Student: How does a binder grip a surface where greasy side chains sit among charged and polar ones? The target is a PTS sugar transporter subunit IIA from Calditrichota, and the binder is a nanobody, with each chain numbered sequentially.

Target: MRLDDYLDASLIDMNLKDGTKFEVIEALLDRLVAAGKVQDRERALHDVIEREKYLSTGFENGLAVPHAKTEAVSEMAMAFGLNRKGIDFDSLDGKPTHFVFLLLSPMHTGGPHIQILALIARNFQKPEIVERFRKASSVEEVIELLKAFK

Starting nanobody: QVQLQESGGGTVQPGGSLKLSCSAAPEGFSDDYQVGWFRQAPGQEREFVAGILLLYDLTYYADSVKGRFTISRDNAMNAVYLQMNSVKAEDTAVYYCAASSRRRRLRRPDGYDYWGQGTQVTVSS

This is the structural model for those sequences.
Amino acid sequence: MRLDDYLDASLIDMNLKDGTKFEVIEALLDRLVAAGKVQDRERALHDVIEREKYLSTGFENGLAVPHAKTEAVSEMAMAFGLNRKGIDFDSLDGKPTHFVFLLLSPMHTGGPHIQILALIARNFQKPEIVERFRKASSVEEVIELLKAFK
Amino acid sequence: QVQLQESGGGTVQPGGSLKLSCSAAPEGFSDDYQVGWFRQAPGQEREFVAGILLLYDLTYYADSVKGRFTISRDNAMNAVYLQMNSVKAEDTAVYYCAASSRRRRLRRPDGYDYWGQGTQVTVSS
């Protein structure tokens, strides 16, 4: 499974807007909507916001992975955003979030949904990966980094 | 609502190994739990040792134990383990298992709702 199969330039926001975690999630959702990945925007937004309210998806090292299983998508869909200033995601380490992966999956999705989340979070435990994402200046750099995730 | 019980404590020589277990009653751990091991030596504050996010099988360690201790879980999520290898005198402490269904402040005691009674580990030559 390759993460770069889910992301192209339209789904990568190198200048993710400042705001609350919910505003940032909505901005990334709107990229998925514009790309035709989401059939019901309001249902998708509701589902991911409720999931985030239940249990924060802010991990350590500037990573957050807002996500939901939802009837609003027919396939797994992902968007990525990089925010330089930092967003409060109520993270595990209490530090700001800079790297946001939004993942939406169909309701019947089993193991692949969790496997993708774990893969992202595991790689962001590596200091060299975090530093390369922090310094990334183009969509192409982000895609190359994702190809190397193990 | 959840009752945690540690086991496996005891005396071990420096450089030796010991495996701690934490069980959750009545029905084991839910997969949305974070589980941590903390320790407290006499006169010291309770400190983080290792933690696990059960759903993702993601593990976290204090710098003082990286490479020596391993946190893990069984497949049925009935127990979480702490494998202690290459133990040192400074590892002597009461070890506590802690759990919460919230994933906040994984490395801090105030991030956990449920605590076990503790199990003594003594490293002595």

Tutor: It has to cover nonpolar groups without stranding polar ones. Here the target offers loops carrying Phe59, Glu60 and Leu92, beside a helix running through Ile114 to Gln125. Every structure and effect we discuss comes from a prediction, and none from a measurement. Each round modifies the best design so far, the template.

Student: The first round changes Asp32 to Gly, Tyr60 to Trp and Ser101 to Ile. Asp32 in CDR1 hydrogen-bonds to the target's Tyr54, Tyr60 in CDR2 rests on its Glu60, and Ser101 in CDR3 grazes its Leu55.

Tutor: Predicted binding is much weaker, so the starting design remains the template. Trp60 reaches the target's Glu60 and Leu92, and Ile101 makes only glancing contact. Gly32 gives up the bond to Tyr54, a plausible cost, though the three changes cannot be separated.

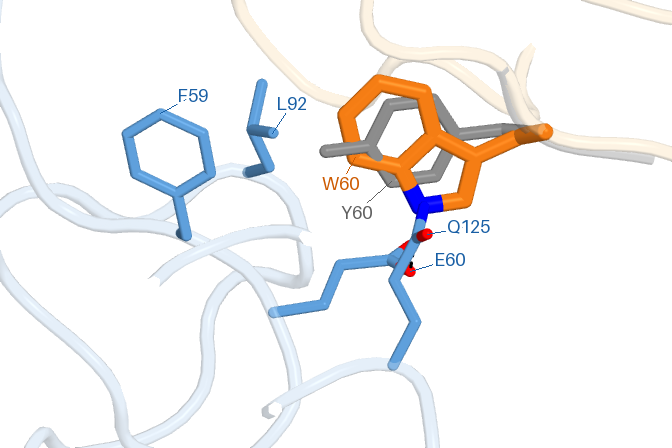
Tyr60 to Trp, with the old side chain gray, the new one orange, and target residues Phe59, Glu60, Leu92 and Gln125 blue. Each close-up shows one of several predicted models, with close polar atoms joined by dashes; a bond that most other predictions lack is treated as absent in the text.

Student: What about Arg104 to Gly in CDR3? The arginine lies against the target's Asp90 and forms a salt bridge with it.

Tutor: This gives stronger predicted binding and becomes the template. Gly104 only brushes the target's Leu92, but other binder residues gain contacts: Leu53 with Leu92, Arg103 with Ser56, and Arg105 with Asp93. Removing the long side chain probably lets the loop settle closer, which can outweigh an exposed salt bridge.

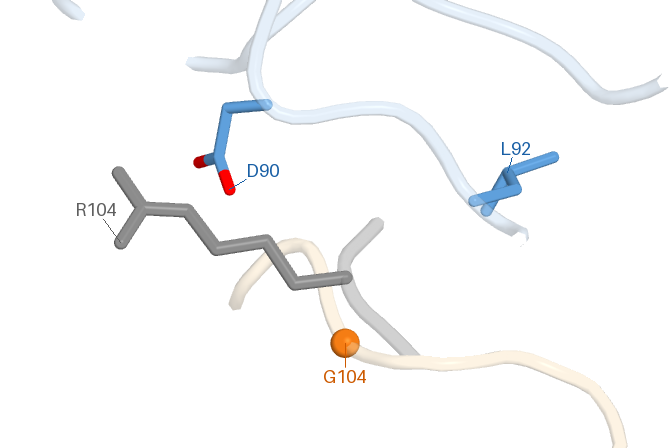
Arg104 to Gly, beside the target's Asp90 and Leu92.

Student: Next come Asp32 to Ile, Leu55 to Ile and Leu58 to Tyr. Asp32 bonds to the target's Tyr54. In CDR2, Leu55 touches the target's Ile114, and Leu58 covers its Phe59, Ala121 and Arg122.

Tutor: Together they make predicted binding far weaker and are dropped. Ile32 has no lasting contact, and Ile55 still meets Ile114. Tyr58 trades Arg122 for Gln125 and a hydrogen bond to the target's Glu60, while the binder's Tyr60 and Arg105 lose their packing. The disturbance is too widespread to pin on one change.

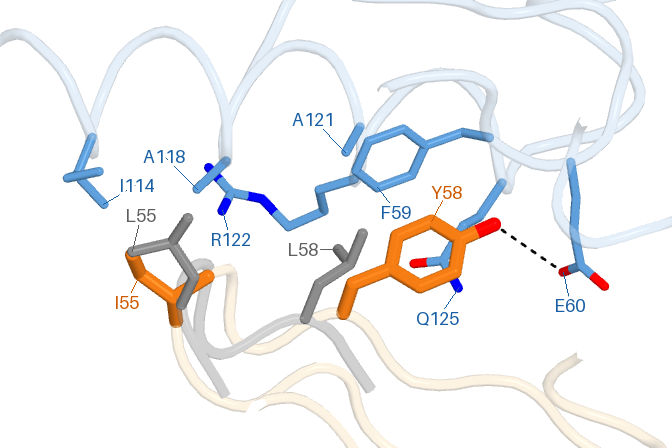
Leu58 to Tyr and Leu55 to Ile, with target residues including Phe59, Glu60, Ile114, Ala121 and Arg122.

Student: And Tyr56 to Phe? In the template, this CDR2 ring sits against the target's Phe59 and Leu117 and hydrogen-bonds to its Arg51.

Tutor: Predicted binding becomes much weaker, and Tyr56 stays. Phe56 keeps the ring contacts and adds the target's Ala118, but cannot bond to Arg51. The binder's Arg103 and Arg105 also lose contacts, suggesting that the hydroxyl helps position the whole nanobody.

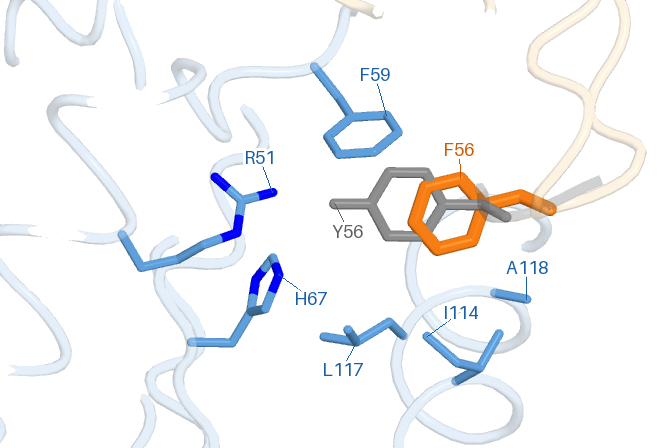
Tyr56 to Phe, among target residues including Arg51, Phe59, His67 and Leu117.

Student: Arg108 to Glu reverses a charge in CDR3, at a residue with no persistent target contact.

Tutor: Predicted binding is essentially unchanged, and the template keeps Arg108. The glutamate finds no steady partner either, so charge here seems to matter little.

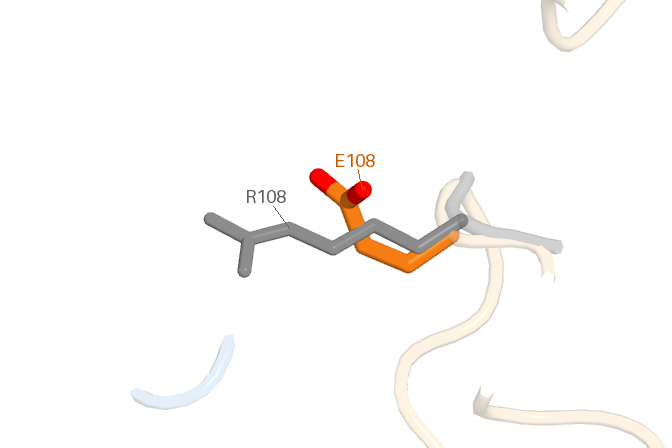
Arg108 to Glu, with no target residue near enough to draw.

Student: What happens with Ser101 to Thr, Arg102 to Gly and Gly104 to Arg? The first two skim the target's Leu55, and Gly104 skims its Leu92.

Tutor: The trio is set aside, with far weaker predicted binding. The complex has no reliable arrangement, so there are no new contacts to interpret. Restoring Arg104 may undo the earlier gain, but the starting design accommodates it, so the other changes probably contribute.

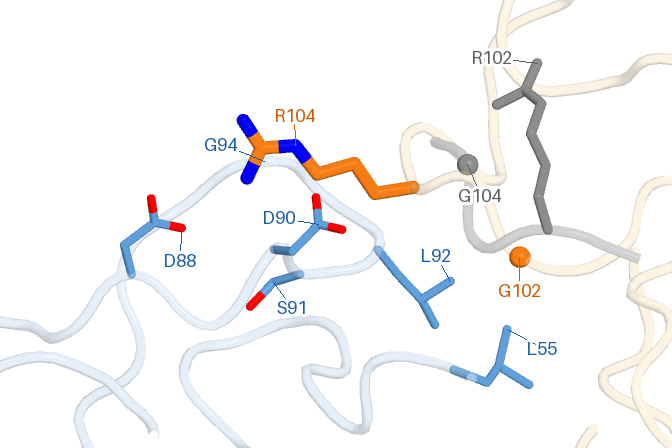
Gly104 to Arg and Arg102 to Gly, overlaid on the template's pose near the target's Leu55, Asp90 and Leu92.

Student: Consider Leu58 to Ser, where the leucine spans the target's Phe59, Ala121 and Arg122.

Tutor: Weaker binding is predicted, so the leucine remains. Ser58 hardly reaches Phe59 and Ala121, although the binder's Tyr60 picks up the target's Gln125. A small polar group probably leaves this nonpolar patch poorly covered.

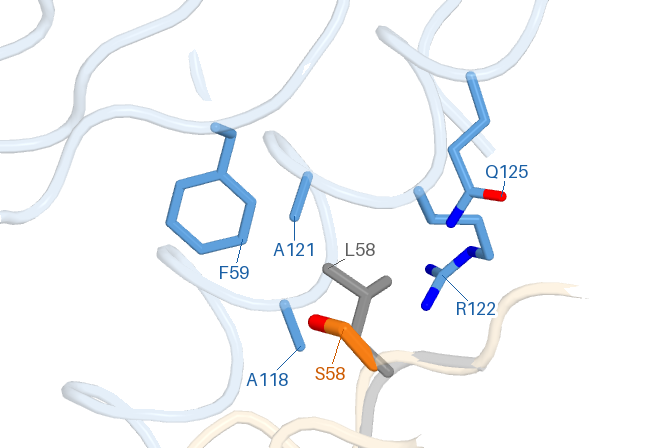
Leu58 to Ser, facing target residues including Phe59, Ala121 and Arg122.

Student: How does Leu58 to Tyr fare alone, on those same three target residues?

Tutor: It also makes predicted binding weaker and is not kept. Tyr58 contacts the target's Phe59, Ala121 and Gln125 but loses Arg122, and the binder's Arg107 stops packing against the target's Glu60. With smaller and larger replacements both losing ground, leucine's shape appears to suit the space.

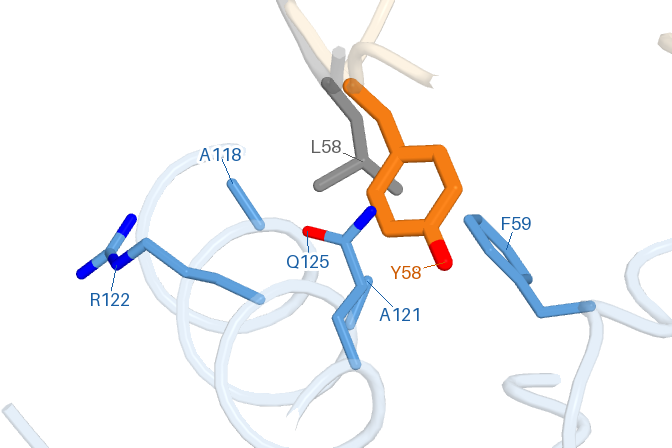
Leu58 to Tyr, with target residues including Phe59, Ala121, Arg122 and Gln125.

Student: Now Asp32 to Gln, Leu53 to Ile and Tyr60 to His. Asp32 bonds to the target's Tyr54, Leu53 in CDR2 touches its Phe59 and Leu92, and Tyr60 lies on its Glu60.

Tutor: Predicted binding comes out much weaker, leaving the template as it is. Gln32 preserves the hydrogen bond, but Ile53 loses Phe59, and His60 only grazes Glu60 and Gln125. The binder's Arg107 loses its packing on Glu60 too. Thinner coverage of that target loop may explain the decline, though no change is isolated.

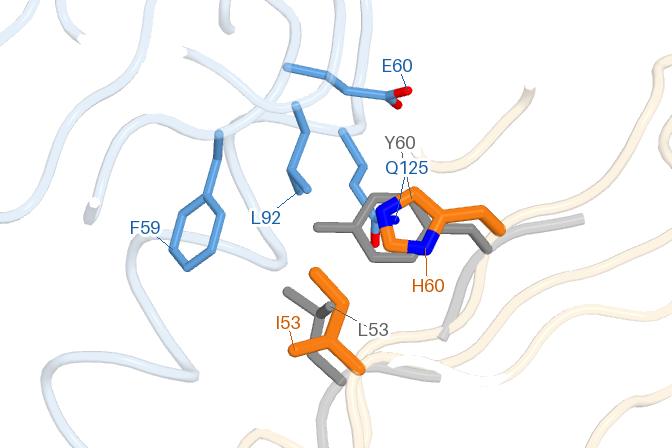
Tyr60 to His and Leu53 to Ile, near the target's Phe59, Glu60, Leu92 and Gln125.

Student: What of Tyr56 to Asn, replacing the residue that bonds to the target's Arg51 and lies on its Phe59 and Leu117?

Tutor: Far weaker predicted binding rules it out, and no dependable pose emerges. Asparagine can hydrogen-bond, but is probably too short to reach Arg51 or cover the nonpolar pair. Taken with the phenylalanine result, this suggests the position needs both ring and hydroxyl.

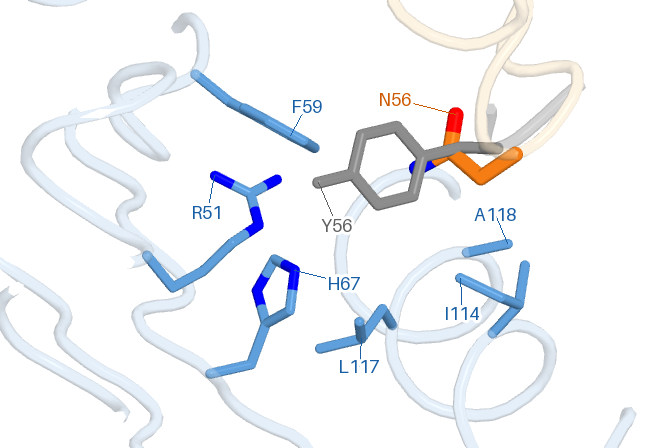
Tyr56 to Asn, overlaid on the template's pose by target residues including Arg51, Phe59 and Leu117.

Student: Gly104 to Phe puts a ring where the binder only brushes the target's Leu92.

Tutor: Predicted binding is much weaker, and glycine stays. Phe104 makes just slight contact with the target's Asp90, Ser91 and Leu92. The binder's Arg105 gains a backbone bond to Leu92 but leaves Asp93 and Gly94, while its Arg103 leaves Ser56 and nears the target's like-charged Arg51. As with arginine here, bulk seems to displace the loop.

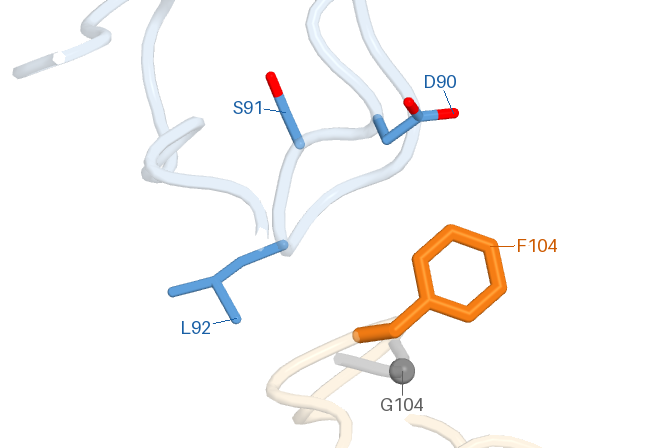
Gly104 to Phe, beside the target's Asp90, Ser91 and Leu92.

Student: Take Tyr60 to Phe with Leu106 to Ile. Tyr60 rests on the target's Glu60, while Leu106 in CDR3 packs against its Leu92 and shares a backbone hydrogen bond with it.

Tutor: The pair makes predicted binding stronger, and both enter the template. Phe60 keeps Glu60 and adds Leu92, while Ile106 retains both of the leucine's interactions. Better nonpolar coverage of Leu92 is a reasonable guess, but either change could be responsible. Trp60 also reaches Leu92 in a design that fares poorly, so that contact is no guarantee.

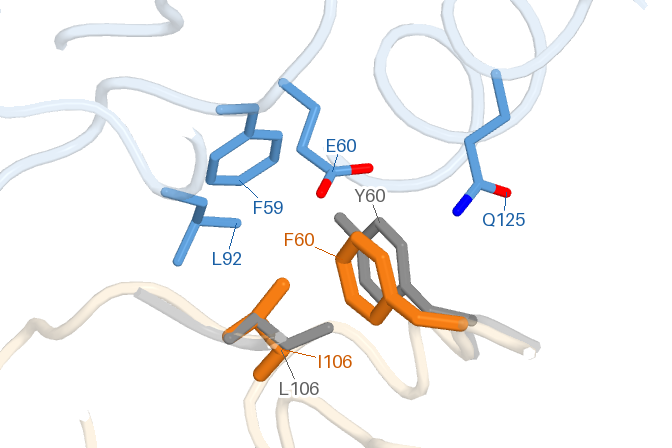
Tyr60 to Phe and Leu106 to Ile, with the target's Phe59, Glu60, Leu92 and Gln125.

Student: And Leu58 to Trp with Arg102 to Lys? Leu58 now touches the target's Phe59, Ala121, Arg122 and Gln125, while Arg102 grazes its Leu55.

Tutor: With these, predicted binding is far weaker, and neither is kept. The pose is too uncertain to assign contacts. Tryptophan may be too large, which would fit the tyrosine result, but the lysine cannot be excluded as a cause.

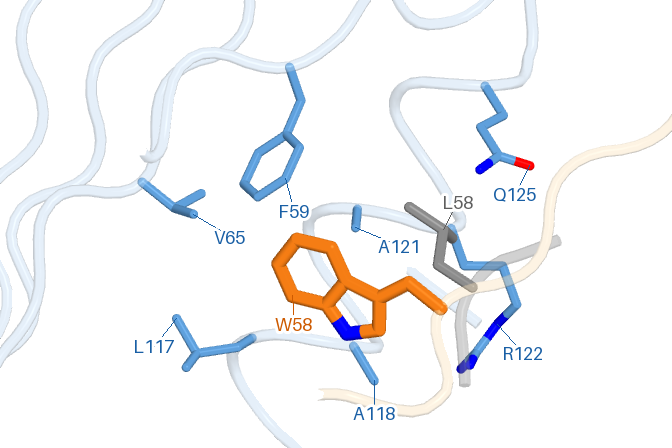
Leu58 to Trp, among target residues including Phe59, Ala121, Arg122 and Gln125.

Student: What does Leu55 to Ile do alone, where the binder meets the target's Ile114?

Tutor: It leads to weaker predicted binding, so leucine stays. Ile55 still touches Ile114, but the binder's Leu53 loses the target's Leu92, and its Arg103 loses a hydrogen bond to the backbone of the target's Ser56. Branching nearer the backbone may shift CDR2, though the local contact doesn't explain the loss.

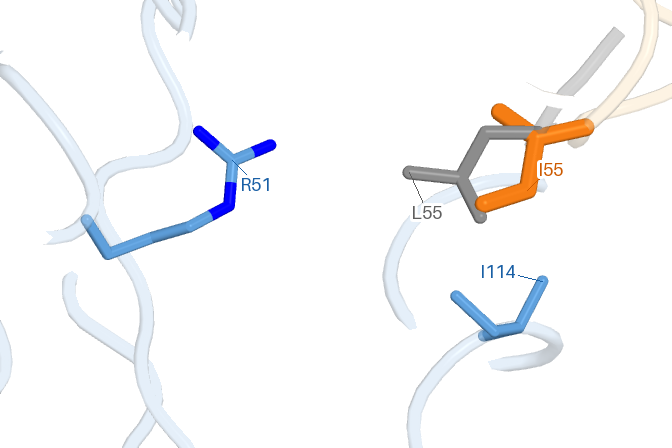
Leu55 to Ile, near the target's Arg51 and Ile114.

Student: Then there are Gln34 to Met, Arg103 to Tyr and Arg105 to Phe. Gln34 in CDR1 skims the target's Leu92. Arg103 touches its Leu55, Ser56 and Leu92 and bonds to the Ser56 backbone, while Arg105 lies across its Asp93 and Gly94.

Tutor: Predicted binding is stronger, and all three are carried forward. Met34 has no steady contact, Tyr103 keeps Leu55 and Leu92 but gives up Ser56, and Phe105 stays on Asp93 and Gly94. The binder's Leu53 loses Leu92. Rings may cover these loops better than flexible, charged arginines, but the contacts show no obvious gain, and the credit cannot be divided.

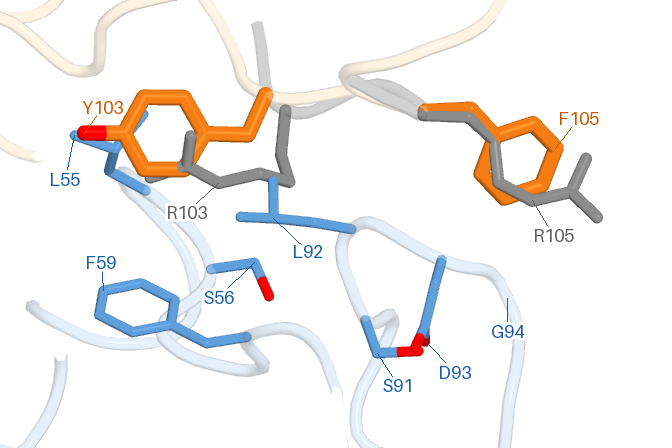
Arg103 to Tyr and Arg105 to Phe, against target residues including Leu55, Ser56, Leu92, Asp93 and Gly94.

Student: Which design is best overall?

Tutor: This latest template, with a confidently modelled interface and much stronger predicted binding than the start. It carries Gln34 to Met, Tyr60 to Phe, Arg103 to Tyr, Arg104 to Gly, Arg105 to Phe and Leu106 to Ile.

Final nanobody: QVQLQESGGGTVQPGGSLKLSCSAAPEGFSDDYMVGWFRQAPGQEREFVAGILLLYDLTFYADSVKGRFTISRDNAMNAVYLQMNSVKAEDTAVYYCAASSRYGFIRRPDGYDYWGQGTQVTVSS

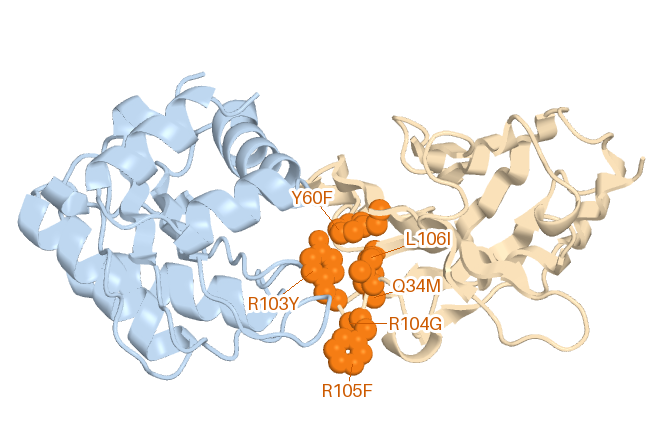
The final complex, with the target pale blue, the binder pale orange, and side chains that differ from the start as orange spheres.

Student: So what does this target want from a binder?

Tutor: The predictions favor a closely fitted CDR2. Tyr56 supplies a ring for the target's Phe59 and Leu117, and a hydroxyl that bonds to its Arg51 and His67 in the final design. Leucines at binder positions 53, 55 and 58 cover the target's Phe59, Ile114 and the helix around Ala121.

Around the target's Leu92, they favor Gly104 among aromatic and nonpolar binder residues: Phe60, Tyr103, Phe105 and Ile106, though these four are supported only in combinations. The modelled interface also retains polar links from the binder's Asp32 to the target's Tyr54, from its Thr59 backbone to Gln125, and from its Arg107 to Glu60.

On the binder, the predictions argue against bulk at 104, isoleucine at 55, a much smaller or larger side chain at 58, and losing either the ring or the hydroxyl at 56.